Biochemist: Which surface of the target does this nanobody cover? The target is a DUF2442 domain-containing protein from the Bacteroidota/Chlorobiota group.

Its sequence is: MYKKLQHSIHKITSVKVVGPYQLDIRFSDNERKLIDFRPVLSREMYAPLRDVTFFNQVTLDKEVHTIVWPNGADFEPTLLYNWEEYKEELIQRARE

The starting nanobody is: QVQLQESGGGLVQAGGSLRLSCAASGSISSINTMGWYRQAPGKEREFVAGITSRGSTYYADSVKGRFTISRDNAKNTVYLQMNSLKPEDTAVYYCAVQDDPLFRSAELLEEDVDYWGQGTQVTVSS

A model of the two together, with the target as the first chain:
């Protein structure tokens, strides 16, 4: 299902940590998304991000217009832009 | 299915250089992380370096400054340039791929690897 996600045309222009595992993300079309990552981080692939101190080190990569963590981790911007559409699937995957 | 073809291993004297290659074929997406693990005799397999399809890199502390990871996305091929080789770099080097279009990390965790290569021997003599 998530493999149907097309390459992102959505550019992230800012990111702000607004709570534990919570990001305020702005896109180039002026959309804002407040995202709580906590429900989806239980899979092993997200393990470094479960450390909230590490999670809060997220930055904007202005060259690529994505958010990135110090270990080179990133989420696809189209996923973040459409978070509400995909979050139930991600939560289900996290519980499996 | 994804097939990984490694090449470039061999015997080299300390201080020398080798370049490893790993080509991925089959049903690999254009969005992935490729990298290298190594295992010396009697030791646990350890992360060496990783590179995402966006070009982010991450290196084990033991190889920083000596090894350079790069990739050719058109060929789905990852390269490891190994300079200033030491006897302690002697190991079987394994190509590793995580094929996940939603989330990528250059620090490729062993449990996140979807595909492993067969390994190529690197031997560094003193």
């Amino acid at each position: 299902m998530y493999k149907k996600l097309q390459h992102s045309i959505h550019k992230i222009t800012s990111v702000k940590v607004v709570g534990p595992y919570q990001l305020d993300i702005r896109f180039s079309d002026n959309e804002r998304k407040l995202i709580d990552f906590r429900p989806v981080l239980s899979r092993e692939m997200y393990a470094p991000l479960r450390d909230v101190t590490f999670f809060n080190q997220v930055t904007l990569d202005k060259e690529v217009h994505t958010i990135v963590w110090p270990n080179g981790a990133d989420f696809e911007p189209t996923l973040l832009y459409n978070w509400e559409e995909y979050k139930e699937e991600l939560i289900q995957r996290a519980r499996e | 299915q994804v097939q990984l073809q490694e090449s470039g291993g061999g015997l080299v004297q300390a201080g020398g250089s080798l370049r490893l290659s790993c080509a991925a074929s089959g049903s690999i997406s254009s969005i992935n992380t490729m990298g290298w693990y190594r295992q010396a005799p009697g030791k646990e397999r350890e992360f060496v370096a990783g590179i995402t399809s966006r070009g982010s890199t991450y290196y084990a502390d033991s190889v920083k400054g000596r090894f350079t990871i790069s990739r050719d996305n058109a060929k789905n091929t990852v390269y490891l340039q190994m300079n200033s080789l030491k006897p302690e770099d002697t190991a079987v080097y394994y190509c590793a791929v995580q094929d996940d279009p939603l989330f990528r990390s250059a620090e490729l965790l062993e449990e996140d690897v979807d595909y492993w290569g067969q390994g190529t021997q690197v031997t560094v003599s003193s």

Structural biologist: Mainly a helical patch around target M45 and Y46, and the stretch from N71 to E76. The binder's CDR3 supplies most contacts, helped by CDR2. Numbering is sequential along each chain. Every structure, gain and loss here is computed rather than measured.

Biochemist: What happens with binder mutations Q to D at position 98 and E to Q at position 107?

Structural biologist: The pair is predicted to be damaging, so the starting design remains our template, the best so far. In CDR3, binder Q98 grazes target M45, while E107 hydrogen-bonds to target N71. The mutant cannot be placed reliably, and neither mutation can be singled out.

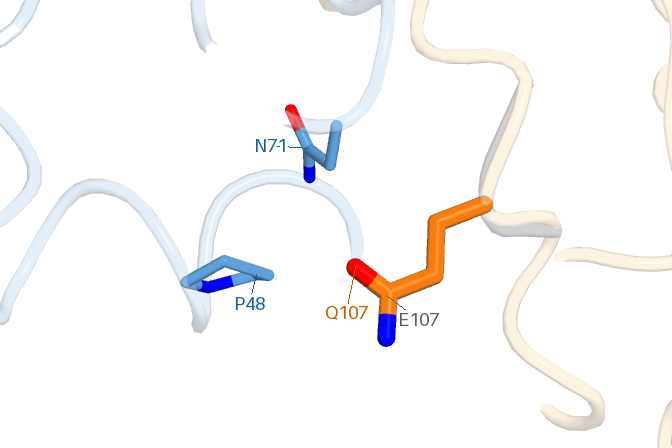
E to Q at position 107 overlaid on the template's pose, with the old side chain gray, the new orange, and target P48 and N71 blue. Here and below, any dashes link polar atoms that lie close in one sampled model; some don't hold up in repeat predictions, and the text doesn't count them.

Biochemist: And F to Y at position 103 with D to T at position 112?

Structural biologist: This mutant is expected to be a weaker binder. Binder F103 nestles among target M45, Y46, L49 and F75, and binder D112 touches that methionine. A hydroxyl may suit this greasy patch poorly, though the new geometry is uncertain.

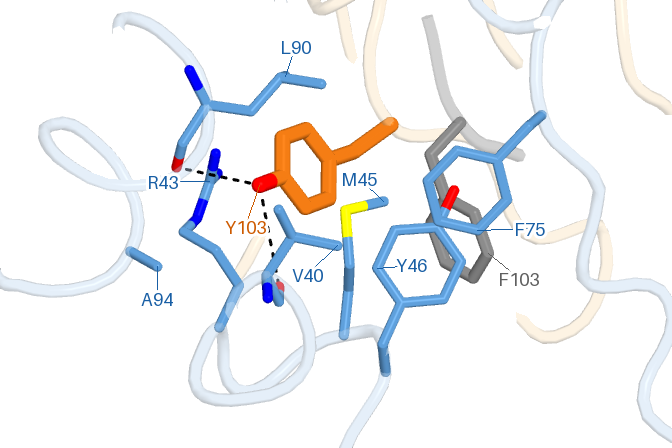
F to Y at position 103, with target M45, Y46 and F75.

Biochemist: What about A to Y at position 106?

Structural biologist: It is predicted to be severely damaging. Binder A106 lies against target G72 and makes a backbone hydrogen bond with target N71. No dependable pose emerges, but such a close approach probably leaves no room for a ring.

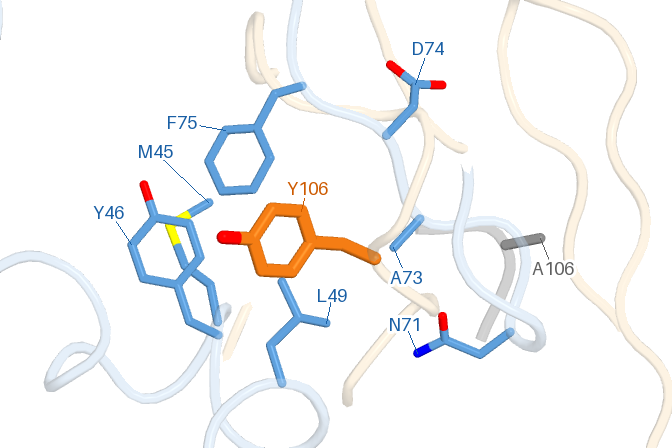
A to Y at position 106 on the template's pose, with target N71, A73 and D74.

Biochemist: How about P to Y at position 101 with E to R at position 111?

Structural biologist: A much stronger binder is expected, and it becomes the template. Binder P101 touches target Y2, whereas the new tyrosine meets target L5 and hydrogen-bonds to E89. At binder position 111, a like-charge encounter with target E44 becomes a salt bridge. Relieving that repulsion plausibly helps, though the mutations come together.

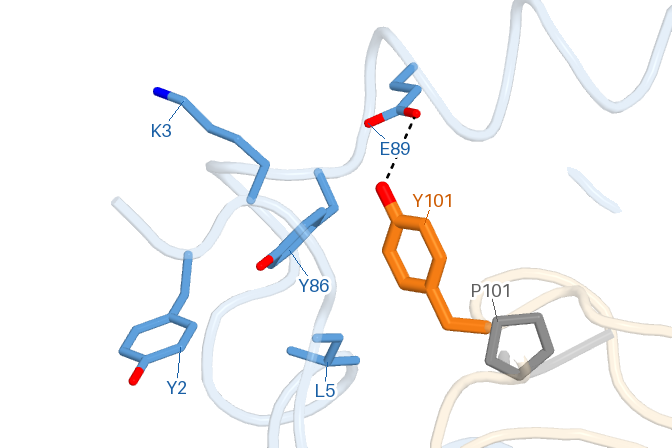
P to Y at position 101, with target Y2, L5 and E89.

Biochemist: What does L to I at position 109 do?

Structural biologist: It is predicted to be highly damaging. Both side chains rest on target E44 and M45, so local contacts don't explain it. Elsewhere, binder I31 loses target L5 and E76, perhaps reflecting a shifted fit.

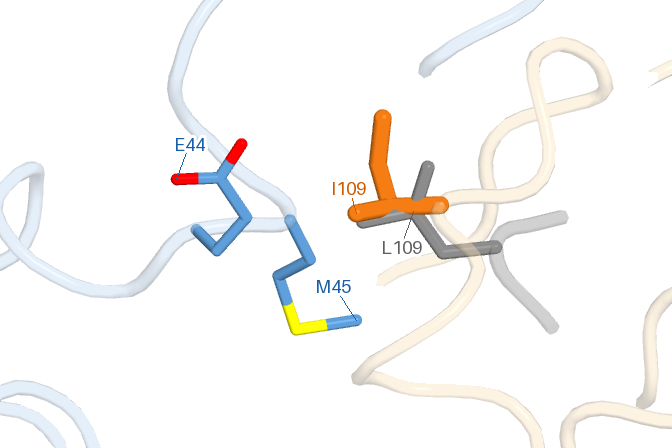
L to I at position 109, with target E44 and M45.

Biochemist: And D to N at position 100?

Structural biologist: Expect a much weaker binder. In this template, binder D100 forms a salt bridge with target R93. A neutral amide cannot keep that charge pairing, which may matter in this arrangement of the loop, although the mutant's placement is unresolved.

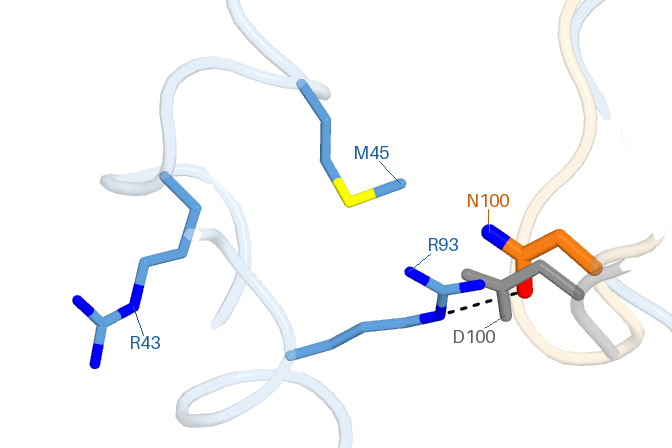
D to N at position 100, with target R43, M45 and R93.

Biochemist: Take F to Y at position 103, R to Y at position 104 and S to L at position 105.

Structural biologist: Together they are predicted to be very damaging. Binder F103 contacts target M45 and Y46, binder R104 pairs with target D74 and E76, and binder S105 sits against target A73. Lost charge or added bulk could be responsible, but there is no trustworthy pose to consult.

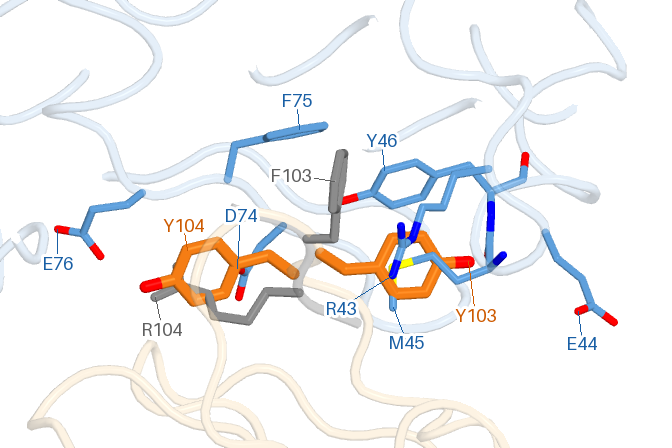
F to Y at position 103 and R to Y at position 104 on the template's pose, with target Y46, D74 and E76.

Biochemist: What about D to N at position 100 with L to F at position 102?

Structural biologist: This is expected to be a far weaker binder, with no clear placement. Binder L102 lies against target L79 and L90. The charge facing target R93 disappears again, so phenylalanine's own effect is unknown.

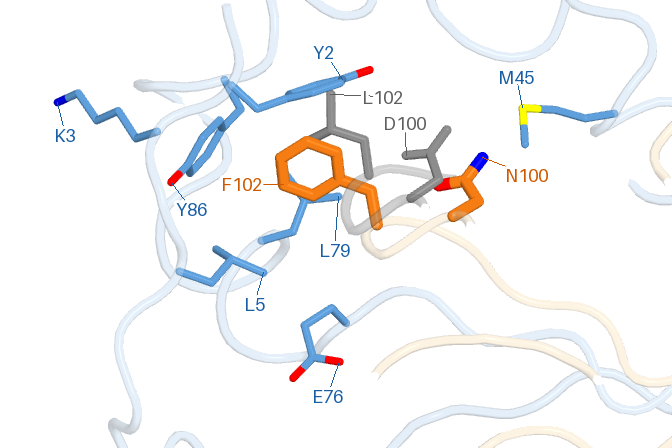
L to F at position 102 and D to N at position 100, with target Y2, M45 and L79.

Biochemist: And S to N at position 30 with A to Y at position 106?

Structural biologist: The combination is predicted to be strongly damaging. Binder S30, in CDR1, has no steady target partner, while A106 hugs target G72. The pose is uncertain, but tyrosine is the likelier cause, given its effect alone.

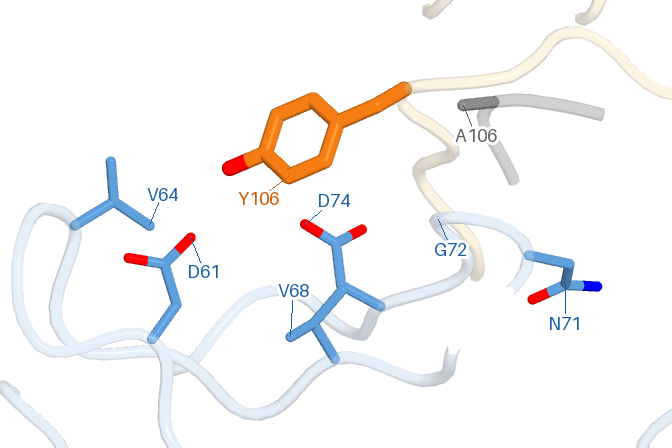
A to Y at position 106, with target N71, G72 and D74.

Biochemist: Consider S to K at position 29, F to Y at position 103 and S to A at position 105.

Structural biologist: These are predicted to be highly damaging. Binder S29 only brushes target K4, whereas binder F103 and S105 both press on target M45. The extra hydroxyl at position 103 is again a suspect, but it is not isolated, and the mutant has no reliable pose.

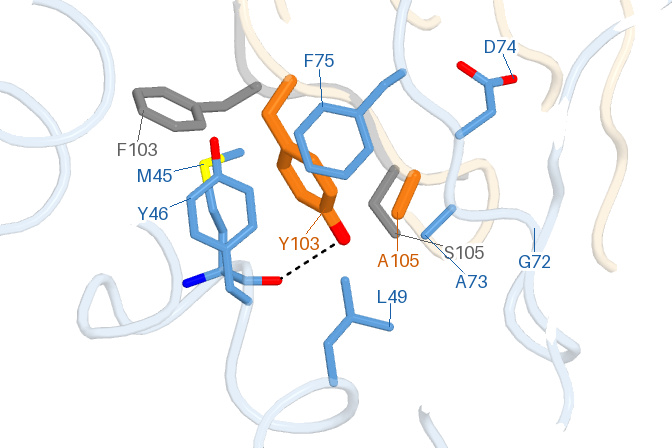
F to Y at position 103 and S to A at position 105, with target M45, Y46 and A73.

Biochemist: How do S to R at position 56 and E to R at position 107 fare?

Structural biologist: They are expected to give a much weaker binder. Binder S56, in CDR2, touches target G72 and hydrogen-bonds to D74, while binder E107 bonds to target N71. Arginines may crowd these close contacts, though their arrangement is unresolved.

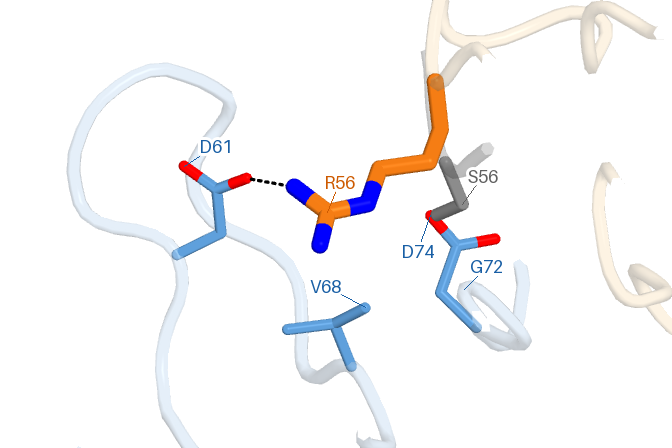
S to R at position 56, with target V68, G72 and D74.

Biochemist: What about R to V at position 54, Y to I at position 58 and R to K at position 111?

Structural biologist: The trio is predicted to be severely damaging. Binder R54 forms a salt bridge with target E76 and hydrogen-bonds to the backbone of V64; valine only skims that surface. Isoleucine still touches target N71, and lysine keeps the bridge to target E44, but binder E107 loses its hold on N71. Either set of lost polar contacts could contribute.

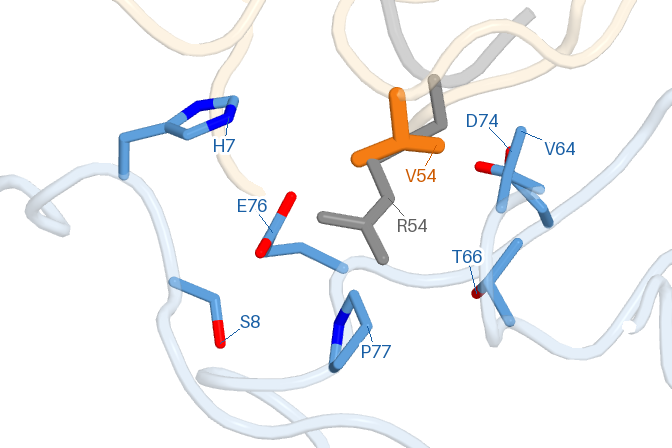
R to V at position 54, with target V64, D74 and E76.

Biochemist: And D to N at position 100, L to Y at position 102 and D to S at position 112?

Structural biologist: This combination is predicted to be advantageous, and all three mutations join the template. The binder's aspartates give up salt bridges to target R93 and R43. Binder N100 only grazes target M45, while binder S112 hydrogen-bonds to its backbone. Binder Y102 keeps leucine's contacts with target L79 and L90, reaches Y2 and M45, and hydrogen-bonds to Y46 and the backbone of E76. Since the asparagine alone is predicted to be damaging, its companions probably compensate by reseating the loop.

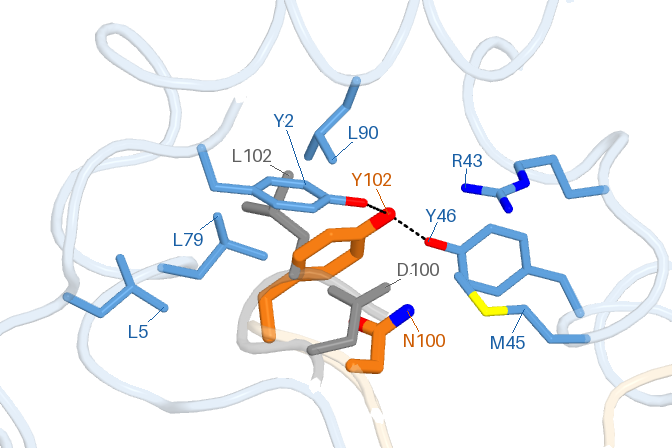
L to Y at position 102 and D to N at position 100, with target Y2, M45, Y46 and L79.

Biochemist: How about Q to M at position 98 with F to W at position 103?

Structural biologist: A far weaker binder is expected. Binder Q98 scarcely reaches target M45, but binder F103 is enclosed by target M45, Y46, A73, D74 and F75. Tryptophan may be too large there, though the pose is unclear and the new methionine could contribute.

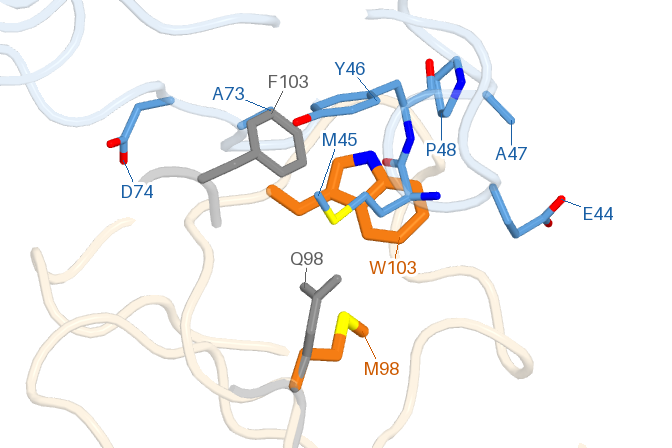
F to W at position 103 and Q to M at position 98 on the template's pose, with target M45, Y46 and A73.

Biochemist: Take S to A at position 56, Y to F at position 102 and S to N at position 105.

Structural biologist: That mutant is predicted to be very damaging. Binder S56 touches target G72, binder Y102 hydrogen-bonds to target Y46, and binder S105 bonds to target N71. Removing hydroxyls or enlarging position 105 might upset the fit; without a firm placement, the cause stays open.

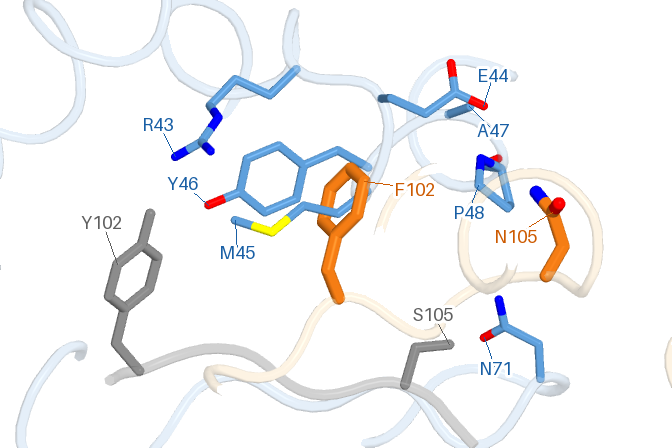
Y to F at position 102 and S to N at position 105 on the template's pose, with target M45, Y46 and N71.

Biochemist: What happens with R to L at position 54, S to K at position 56 and Y to Q at position 101?

Structural biologist: It is expected to be a much weaker binder. Binder R54 rests on target V64 and T66, while binder S56 and Y101 touch target G72 and Y2, respectively. Lysine may be too long beside that glycine, but three mutations and an uncertain pose leave this a guess.

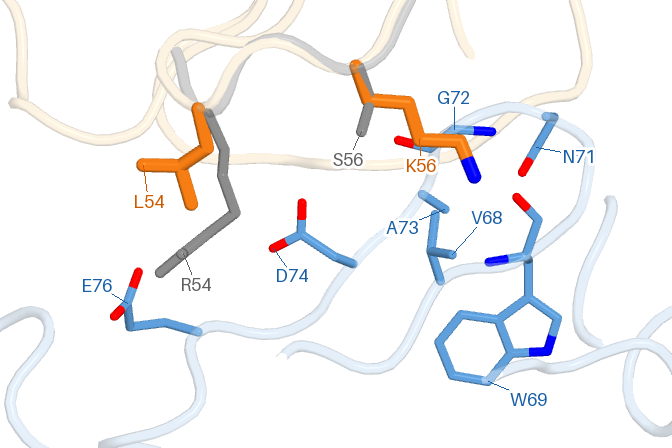
R to L at position 54 and S to K at position 56 on the template's pose, with target G72, D74 and E76.

Biochemist: And Y to P at position 101?

Structural biologist: This reversion is predicted to be advantageous and is kept. Either residue touches target Y2, but the neighbours shift. Binder N100 gains a hydrogen bond to target Y2, and binder Y102 leaves target M45 while gaining L5 and a hydrogen bond to the backbone of K3. Proline's rigidity may shape the loop favorably. It also hints that the earlier gain owes more to binder R111, although the template has since changed.

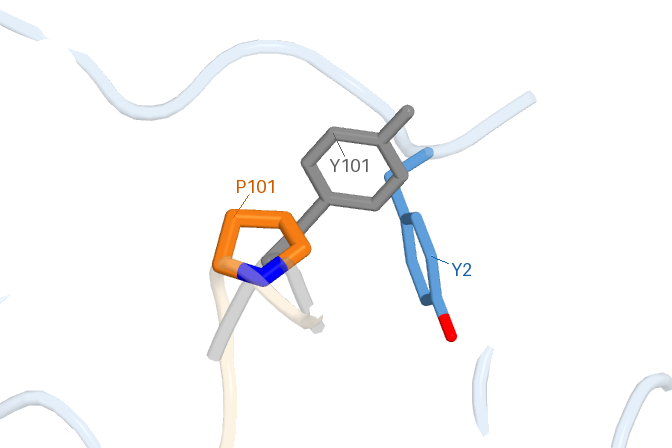
Y to P at position 101, with target Y2.

Biochemist: Which design is best overall?

Structural biologist: That mutant, which is expected to be a much stronger binder than the start. It carries D to N at position 100, L to Y at position 102, E to R at position 111 and D to S at position 112.

Its sequence is: QVQLQESGGGLVQAGGSLRLSCAASGSISSINTMGWYRQAPGKEREFVAGITSRGSTYYADSVKGRFTISRDNAKNTVYLQMNSLKPEDTAVYYCAVQDNPYFRSAELLERSVDYWGQGTQVTVSS

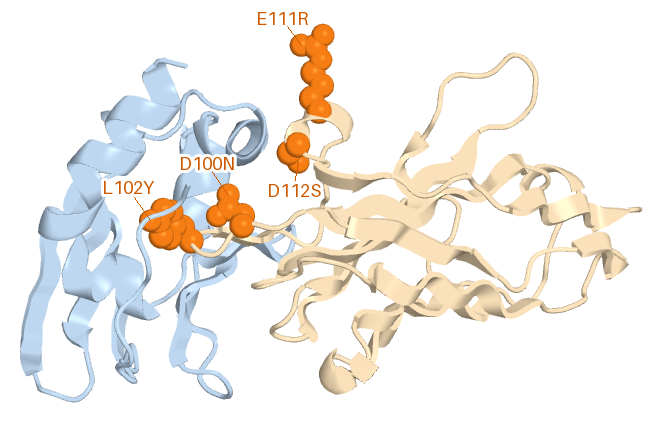
The final complex, with the target pale blue, the binder pale orange and side chains differing from the start as orange spheres.

Biochemist: So what does this target want from a binder?

Structural biologist: The predictions favor a CDR3 with tyrosine at position 102, offering a ring and hydrogen bonds near target L79 and E89, and phenylalanine at position 103 against target M45, Y46 and F75. They favor binder arginines at positions 54 and 104 facing target D74 and E76, and at position 111 beside target E44. Small residues at binder positions 56, 105 and 106 appear to let the backbone approach target N71 to D74, while proline at 101 and leucine at 109 complete the fit.

They argue against bulk beside target G72, larger rings at binder position 103, isoleucine at 109, an acid facing target E44, and neutralizing binder position 100 without accompanying changes in the loop.